# Fitting a nanobody to a DUF6883 domain

The site on this bacterial DUF6883 domain-containing protein mixes two kinds of chemistry. Valines, isoleucines and alanines on its strands and helices offer a greasy surface, but aspartate and glutamate side chains share the same face. A binder has to cover the first kind without paying too much for displacing water from the second.

Target sequence: MKLPNPNLTVIDESKLTGYCLNMSHSDGRNKARVFQAALGLTQDNAEELRAALLQAVEAYEAIPAKRNRYGQKYVIDFPLERSLQVAIVHSVWIVRDDETFPRLVTCYVL

Starting nanobody: QVQLQESGGGLVQAGGSLRLSCTTSGFTGRITADSWFRQAPGEEREFVGAIFSRGGRTDYADSVKGRFTISRDNAKNTFYLQMNSLKTEDTAVYYCARFARSSSGSPYTVWGQGTQVTVSS

A model of the two together, with the target as the first chain:
Amino acid sequence: MKLPNPNLTVIDESKLTGYCLNMSHSDGRNKARVFQAALGLTQDNAEELRAALLQAVEAYEAIPAKRNRYGQKYVIDFPLERSLQVAIVHSVWIVRDDETFPRLVTCYVL
Amino acid sequence: QVQLQESGGGLVQAGGSLRLSCTTSGFTGRITADSWFRQAPGEEREFVGAIFSRGGRTDYADSVKGRFTISRDNAKNTFYLQMNSLKTEDTAVYYCARFARSSSGSPYTVWGQGTQVTVSS
């Protein structure tokens, strides 16, 4: 099953540059370290990760996850290849109960 | 040293079936996913499917859904790709790959050598 309304997907760029790829973030730095180690992705490449995530929501199956107080969550695990390295990226999305489109919650290398 | 070895490739007529095997040895660490990729001449490597360690979940490329199935036999250190209803566009070198984490948590990937699958019309 694909995400609901995948063409309307929202990714807040600060989620990527400020958290998932931010080596200085107290919670996010382990994600950032692994993105760099596995794929060479850093904050300077946030647009590349954003594009890969937008492509993945169109191409790969989304699995419903536990709801939270804001809405229905979904998981997409997909391969990302960069410079002959491949890693599986785990991405979590939410469709909030008061919205109709998916938002990125987090992503990291599995 | 960790090694992955594919077997079971060959020539098959369209509409036919093949089962590929990937035998693993020397592995240490924590498995994230066991997977299959393929590459036709002059094309980029393409994801075929994976079986994830968490929950045994499987996922497949749209081009092979309903025709290909991944399974695992941990007792034999082997995972498989069952390919049914083969089409000429399935012709490629098929690679198995293991996505894993070392004891330090560093991600790594191990690749097999590849096995040729040729589907004739």

All structures and binding effects here came from computational prediction, and none was measured. Residues are numbered sequentially along each chain, not by an antibody scheme. Each step made one swap in the nanobody and was compared with the running best.

## Step 1: R57M

After R57M, the predicted affinity for the target was lower. In the binder's CDR2 loop, R57 had rested against target I63 and formed a salt bridge with target D77. Methionine kept much of the length but offered the aspartate nothing polar. That may explain the drop, though the variant could not be placed reliably.

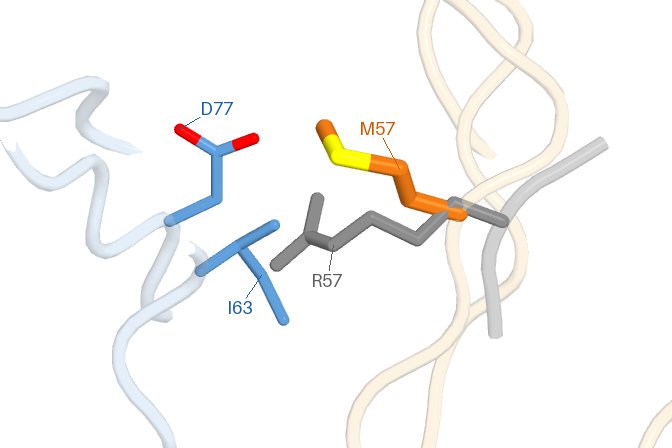
R57M beside target I63 and D77, with the old side chain in gray, the new one in orange and target residues in blue. Only one of the repeated predictions is pictured each time, with dashes for its possible hydrogen bonds; the text follows the consensus of the predictions, so the two can differ.

## Step 2: P107Y

With P107Y, the nanobody was expected to bind less readily. This CDR3 proline had sat against V34 and A38 on a target helix. No dependable pose emerged for tyrosine, whose ring may have been too bulky for a spot that suited compact, rigid proline.

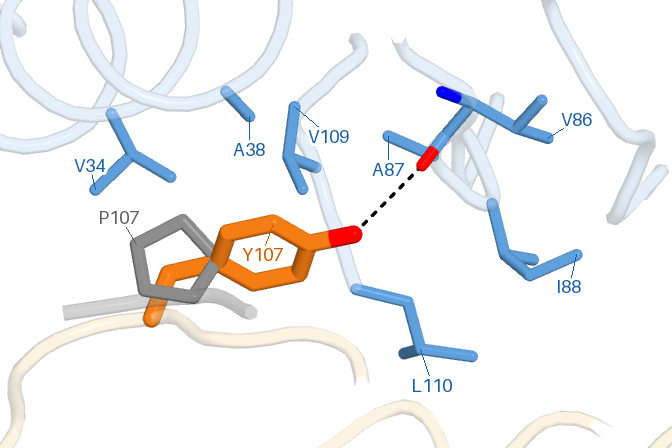
P107Y with target V34, A38, V86, A87, I88, V109 and L110.

## Step 3: R57N

R57N was, by prediction, probably indistinguishable from the running best and was not kept. Asparagine only grazed target I63 and gave up the salt bridge to D77. The pose shifted, separating binder F52 from target L110 and binder P107 from target A38. The contacts do not explain why this cost so little, but a polar side chain may be acceptable here even without a charge.

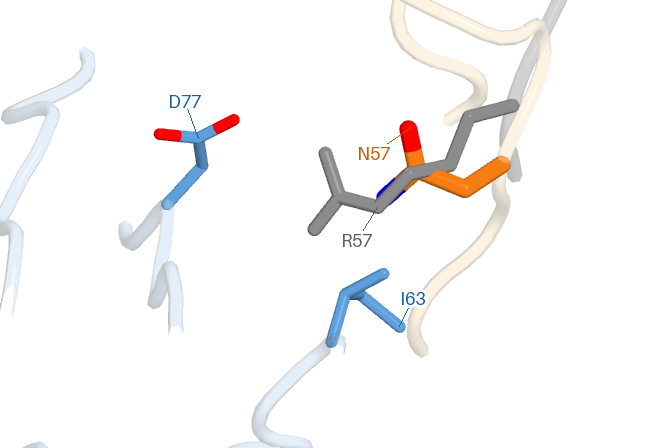
R57N near target I63 and D77.

## Step 4: F52H

After F52H, the computed affinity was far lower. The CDR2 phenylalanine had lain across target D77, I88 and L110. Histidine's smaller, more polar ring is plausibly a poor partner for the two hydrophobic members of that group, although its own placement was uncertain.

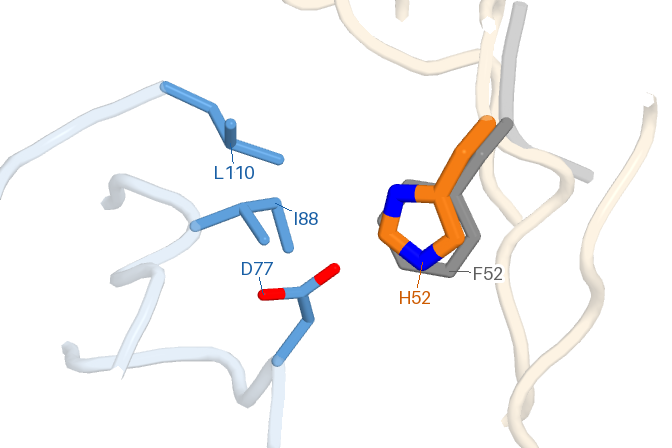
F52H among target D77, I88 and L110.

## Step 5: T32Y

Carrying T32Y, the nanobody was predicted to bind less readily. In CDR1, T32 had touched L110, the last residue of the target chain. The variant had no trustworthy pose, so crowding by the large ring is only a possible cause.

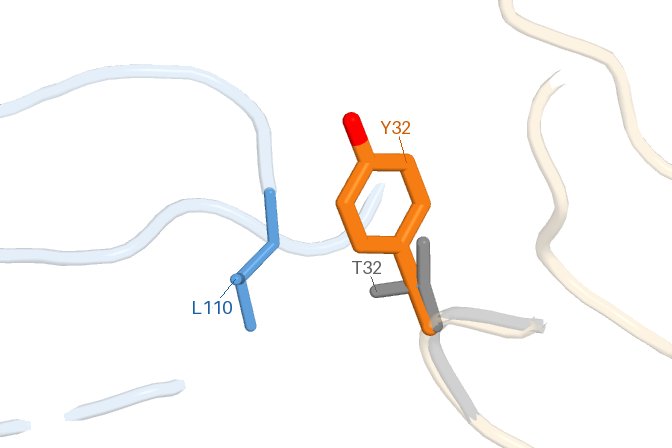
T32Y laid onto the earlier design's pose, next to target L110.

## Step 6: T109N

T109N was modelled as probably on a par with the running best, so threonine stayed. Both residues at this CDR3 position made a hydrogen bond to the backbone of target V86. Preserving that bond presumably made the swap neutral.

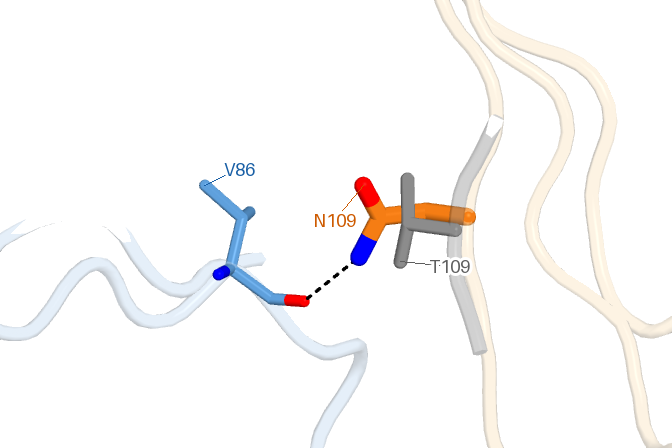
T109N beside target V86.

## Step 7: R101L

After R101L, the expected affinity fell. The CDR3 arginine had leaned on target V34 and hydrogen-bonded to the backbone of target V109. Leucine's side chain can pack but cannot donate a hydrogen bond, a likely handicap, though the model gave no firm pose to check.

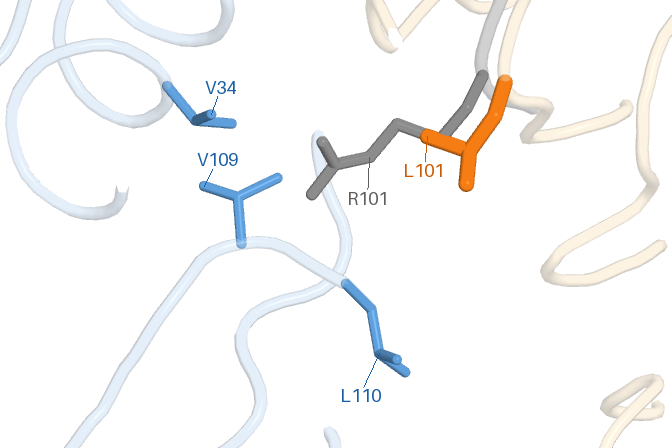
R101L laid onto the earlier design's pose, with target V34, V109 and L110.

## Step 8: F52L

With F52L, the nanobody bound less readily in the prediction. Leucine offered hydrophobic bulk where phenylalanine had met target D77, I88 and L110, but the complex was left poorly defined. Greasiness alone seemed insufficient, which suggests that the broad, flat ring mattered too.

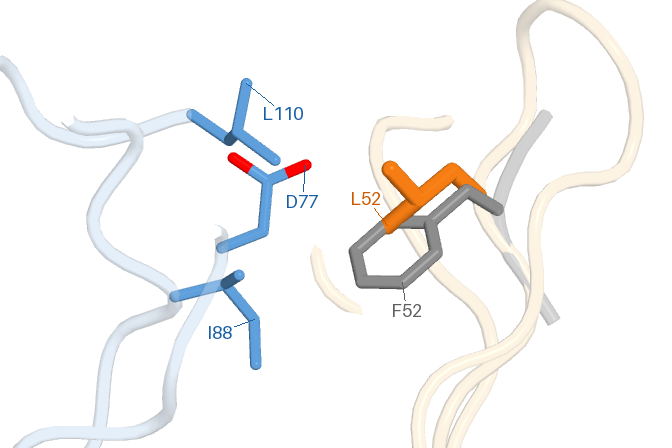
F52L with target D77, I88 and L110.

## Step 9: T32I

T32I was predicted to be far tighter than the running best and took its place. Isoleucine kept threonine's contact with target L110 and also reached target I88. Both side chains branch at the beta carbon, so the gain plausibly came from extending a similar shape, without the hydroxyl, onto a hydrophobic patch.

Target L110 also traded its contact with binder F52 for one with binder R101. Elsewhere, binder D59 settled against target E61, and binder K65 drew near the like-charged target K2.

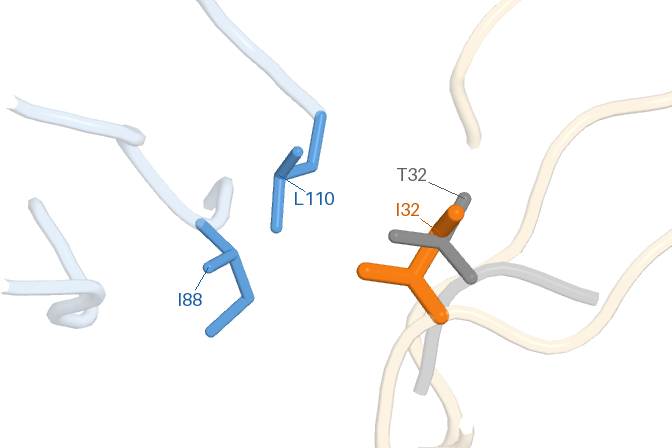
T32I beside target I88 and L110.

## Step 10: F52H

After F52H, now on the I32 background, the predicted affinity was again far lower. Histidine touched target D77, just as phenylalanine did in the running best. Binder F37 gained target V86, while binder D59 left target E61 and binder R101 stopped packing against target L110. These changes do not readily account for so large a drop, but histidine had now fared badly on two backgrounds.

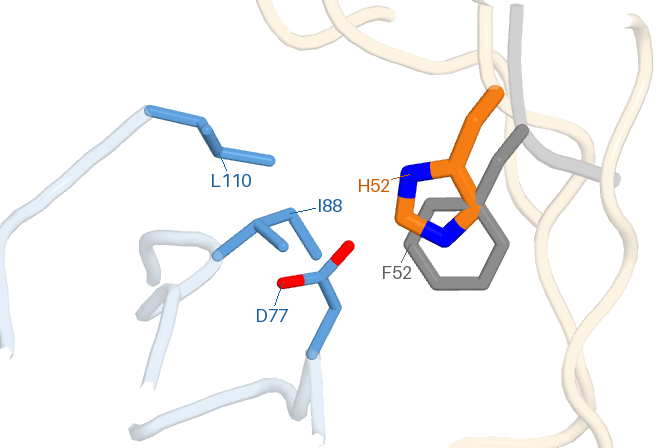
F52H shown with target D77, I88 and L110.

## Step 11: R101F

With R101F, the nanobody was expected to bind much less readily. In the running best, R101 hydrogen-bonded to the backbones of target V109 and L110 and lay against L110. A phenyl ring has no donors to replace those bonds, which may be why no convincing pose appeared.

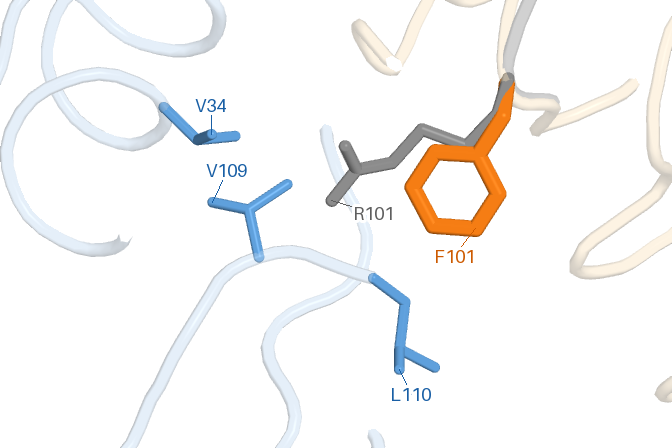
R101F laid onto the earlier design's pose, near target V34, V109 and L110.

## Step 12: R101W

R101W was computed to be probably far looser than the running best. The nanobody adopted a different pose, with tryptophan merely brushing target E81 instead of holding target V109 and L110. Together with leucine and phenylalanine, this suggested that the end of the target chain preferred arginine's flexible reach and charged, hydrogen-bonding tip to hydrophobic bulk.

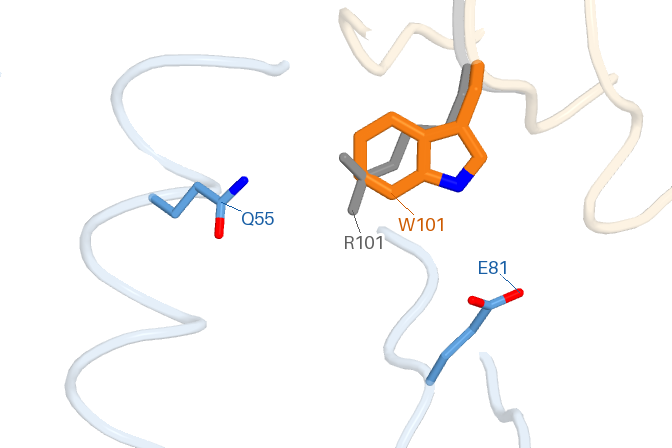
R101W with target Q55 and E81, the old binder laid onto the new pose.

## Step 13: I32S

After I32S, the modelled affinity was lower. Serine still touched target L110 and added a hydrogen bond to its backbone, but no longer reached target I88. Binder R101 lost its hold on target L110 and met V34, while binder F37 and P107 gained target V86 and A37, respectively. The additions apparently could not make up for isoleucine's hydrophobic coverage.

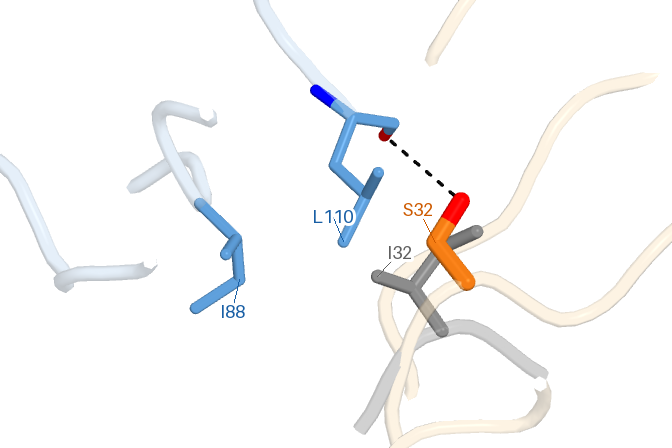
I32S next to target I88 and L110.

## Step 14: F99R

Carrying F99R, the nanobody was predicted to bind far less readily. This CDR3 phenylalanine had covered V86, A87 and I88 along a target strand. In a different pose, arginine lay against target Q85 and V86 and hydrogen-bonded to the backbone of target A38. A charged group was probably too costly to bury on that nonpolar stretch.

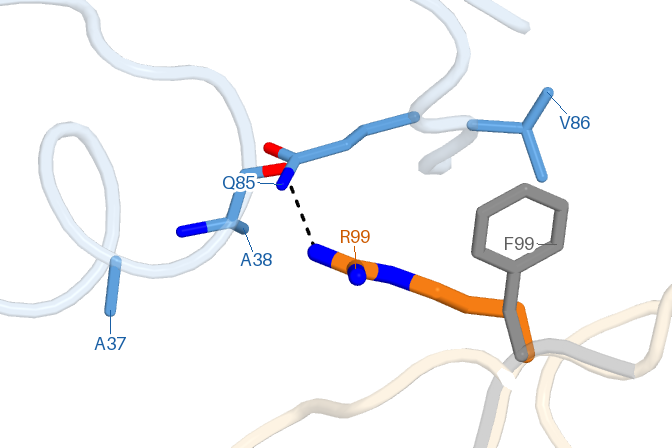
F99R with target A37, A38, Q85 and V86, the old binder laid onto the new pose.

## Step 15: R57I

R57I was probably looser than the running best, according to the prediction. Arginine's contacts with target I63 and D77 gave way to a glancing touch on target V86. As the pose shifted, binder F52 gained target I88, but binder K65 lost its salt bridge to target E61 and binder P107 left target A38. As with methionine, a nonpolar residue seemed ill suited to this position.

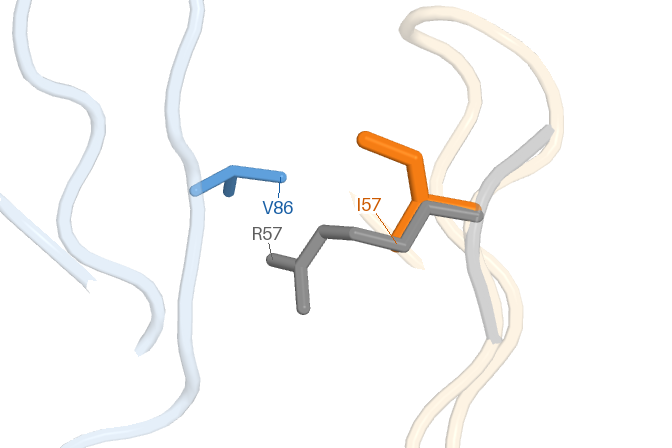
R57I with target V86, the old binder laid onto the new pose.

## Step 16: D59M

After D59M, the predicted affinity was higher, and the variant became the running best. The CDR2 aspartate had hydrogen-bonded to the backbone of target E61, but it also pressed a negative charge against that glutamate. Methionine instead packed against target Y60 and D77, so relief from repulsion and new packing probably outweighed the lost bond.

Binder F52 regained target I88 and L110, and binder F37 moved from target P79 to V86. Binder K65 drew away from target K2, while binder R101 gave up its packing against target L110.

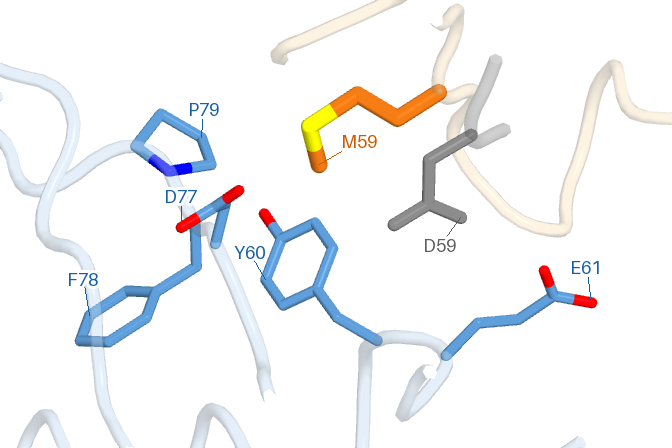
D59M among target Y60, E61, D77, F78 and P79.

## The final design

The best design of the series carried T32I and D59M. It was predicted to bind far better than the start, with a confidently modelled interface.

Final sequence: QVQLQESGGGLVQAGGSLRLSCTTSGFTGRIIADSWFRQAPGEEREFVGAIFSRGGRTMYADSVKGRFTISRDNAKNTFYLQMNSLKTEDTAVYYCARFARSSSGSPYTVWGQGTQVTVSS

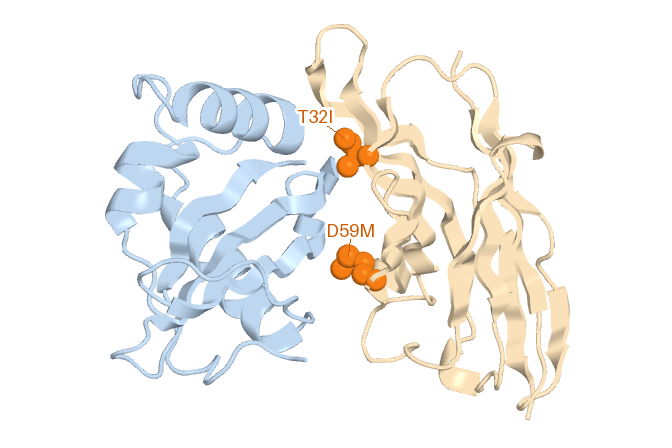
The final complex, with the target in pale blue, the binder in pale orange and side chains that differ from the start as orange spheres.

## What this target wants from a binder

The predictions favored hydrophobic cover for target V86, A87, I88 and L110, supplied by phenylalanines at binder positions 52 and 99 and a medium-sized, branched isoleucine at 32. Around that core, they favored proline at 107 against the target helix, arginine at 101 to bond with the target backbone, and neutral methionine at 59 near the target's acids. Binder positions 57 and 109 appeared to suit polar residues, with asparagine roughly matching arginine and threonine, respectively.

The nanobody's framework also made contacts, although no swap tested them. Its F37, F47 and W111 added packing, and its R45, D62 and K65 formed salt bridges with target E81, K2 and E61, respectively.

On the binder, the predictions argued against hydrophobic replacements at 57 or 101, histidine or leucine at 52, arginine at 99, tyrosine at 32 or 107, serine in place of I32, and an acid at 59 facing target E61.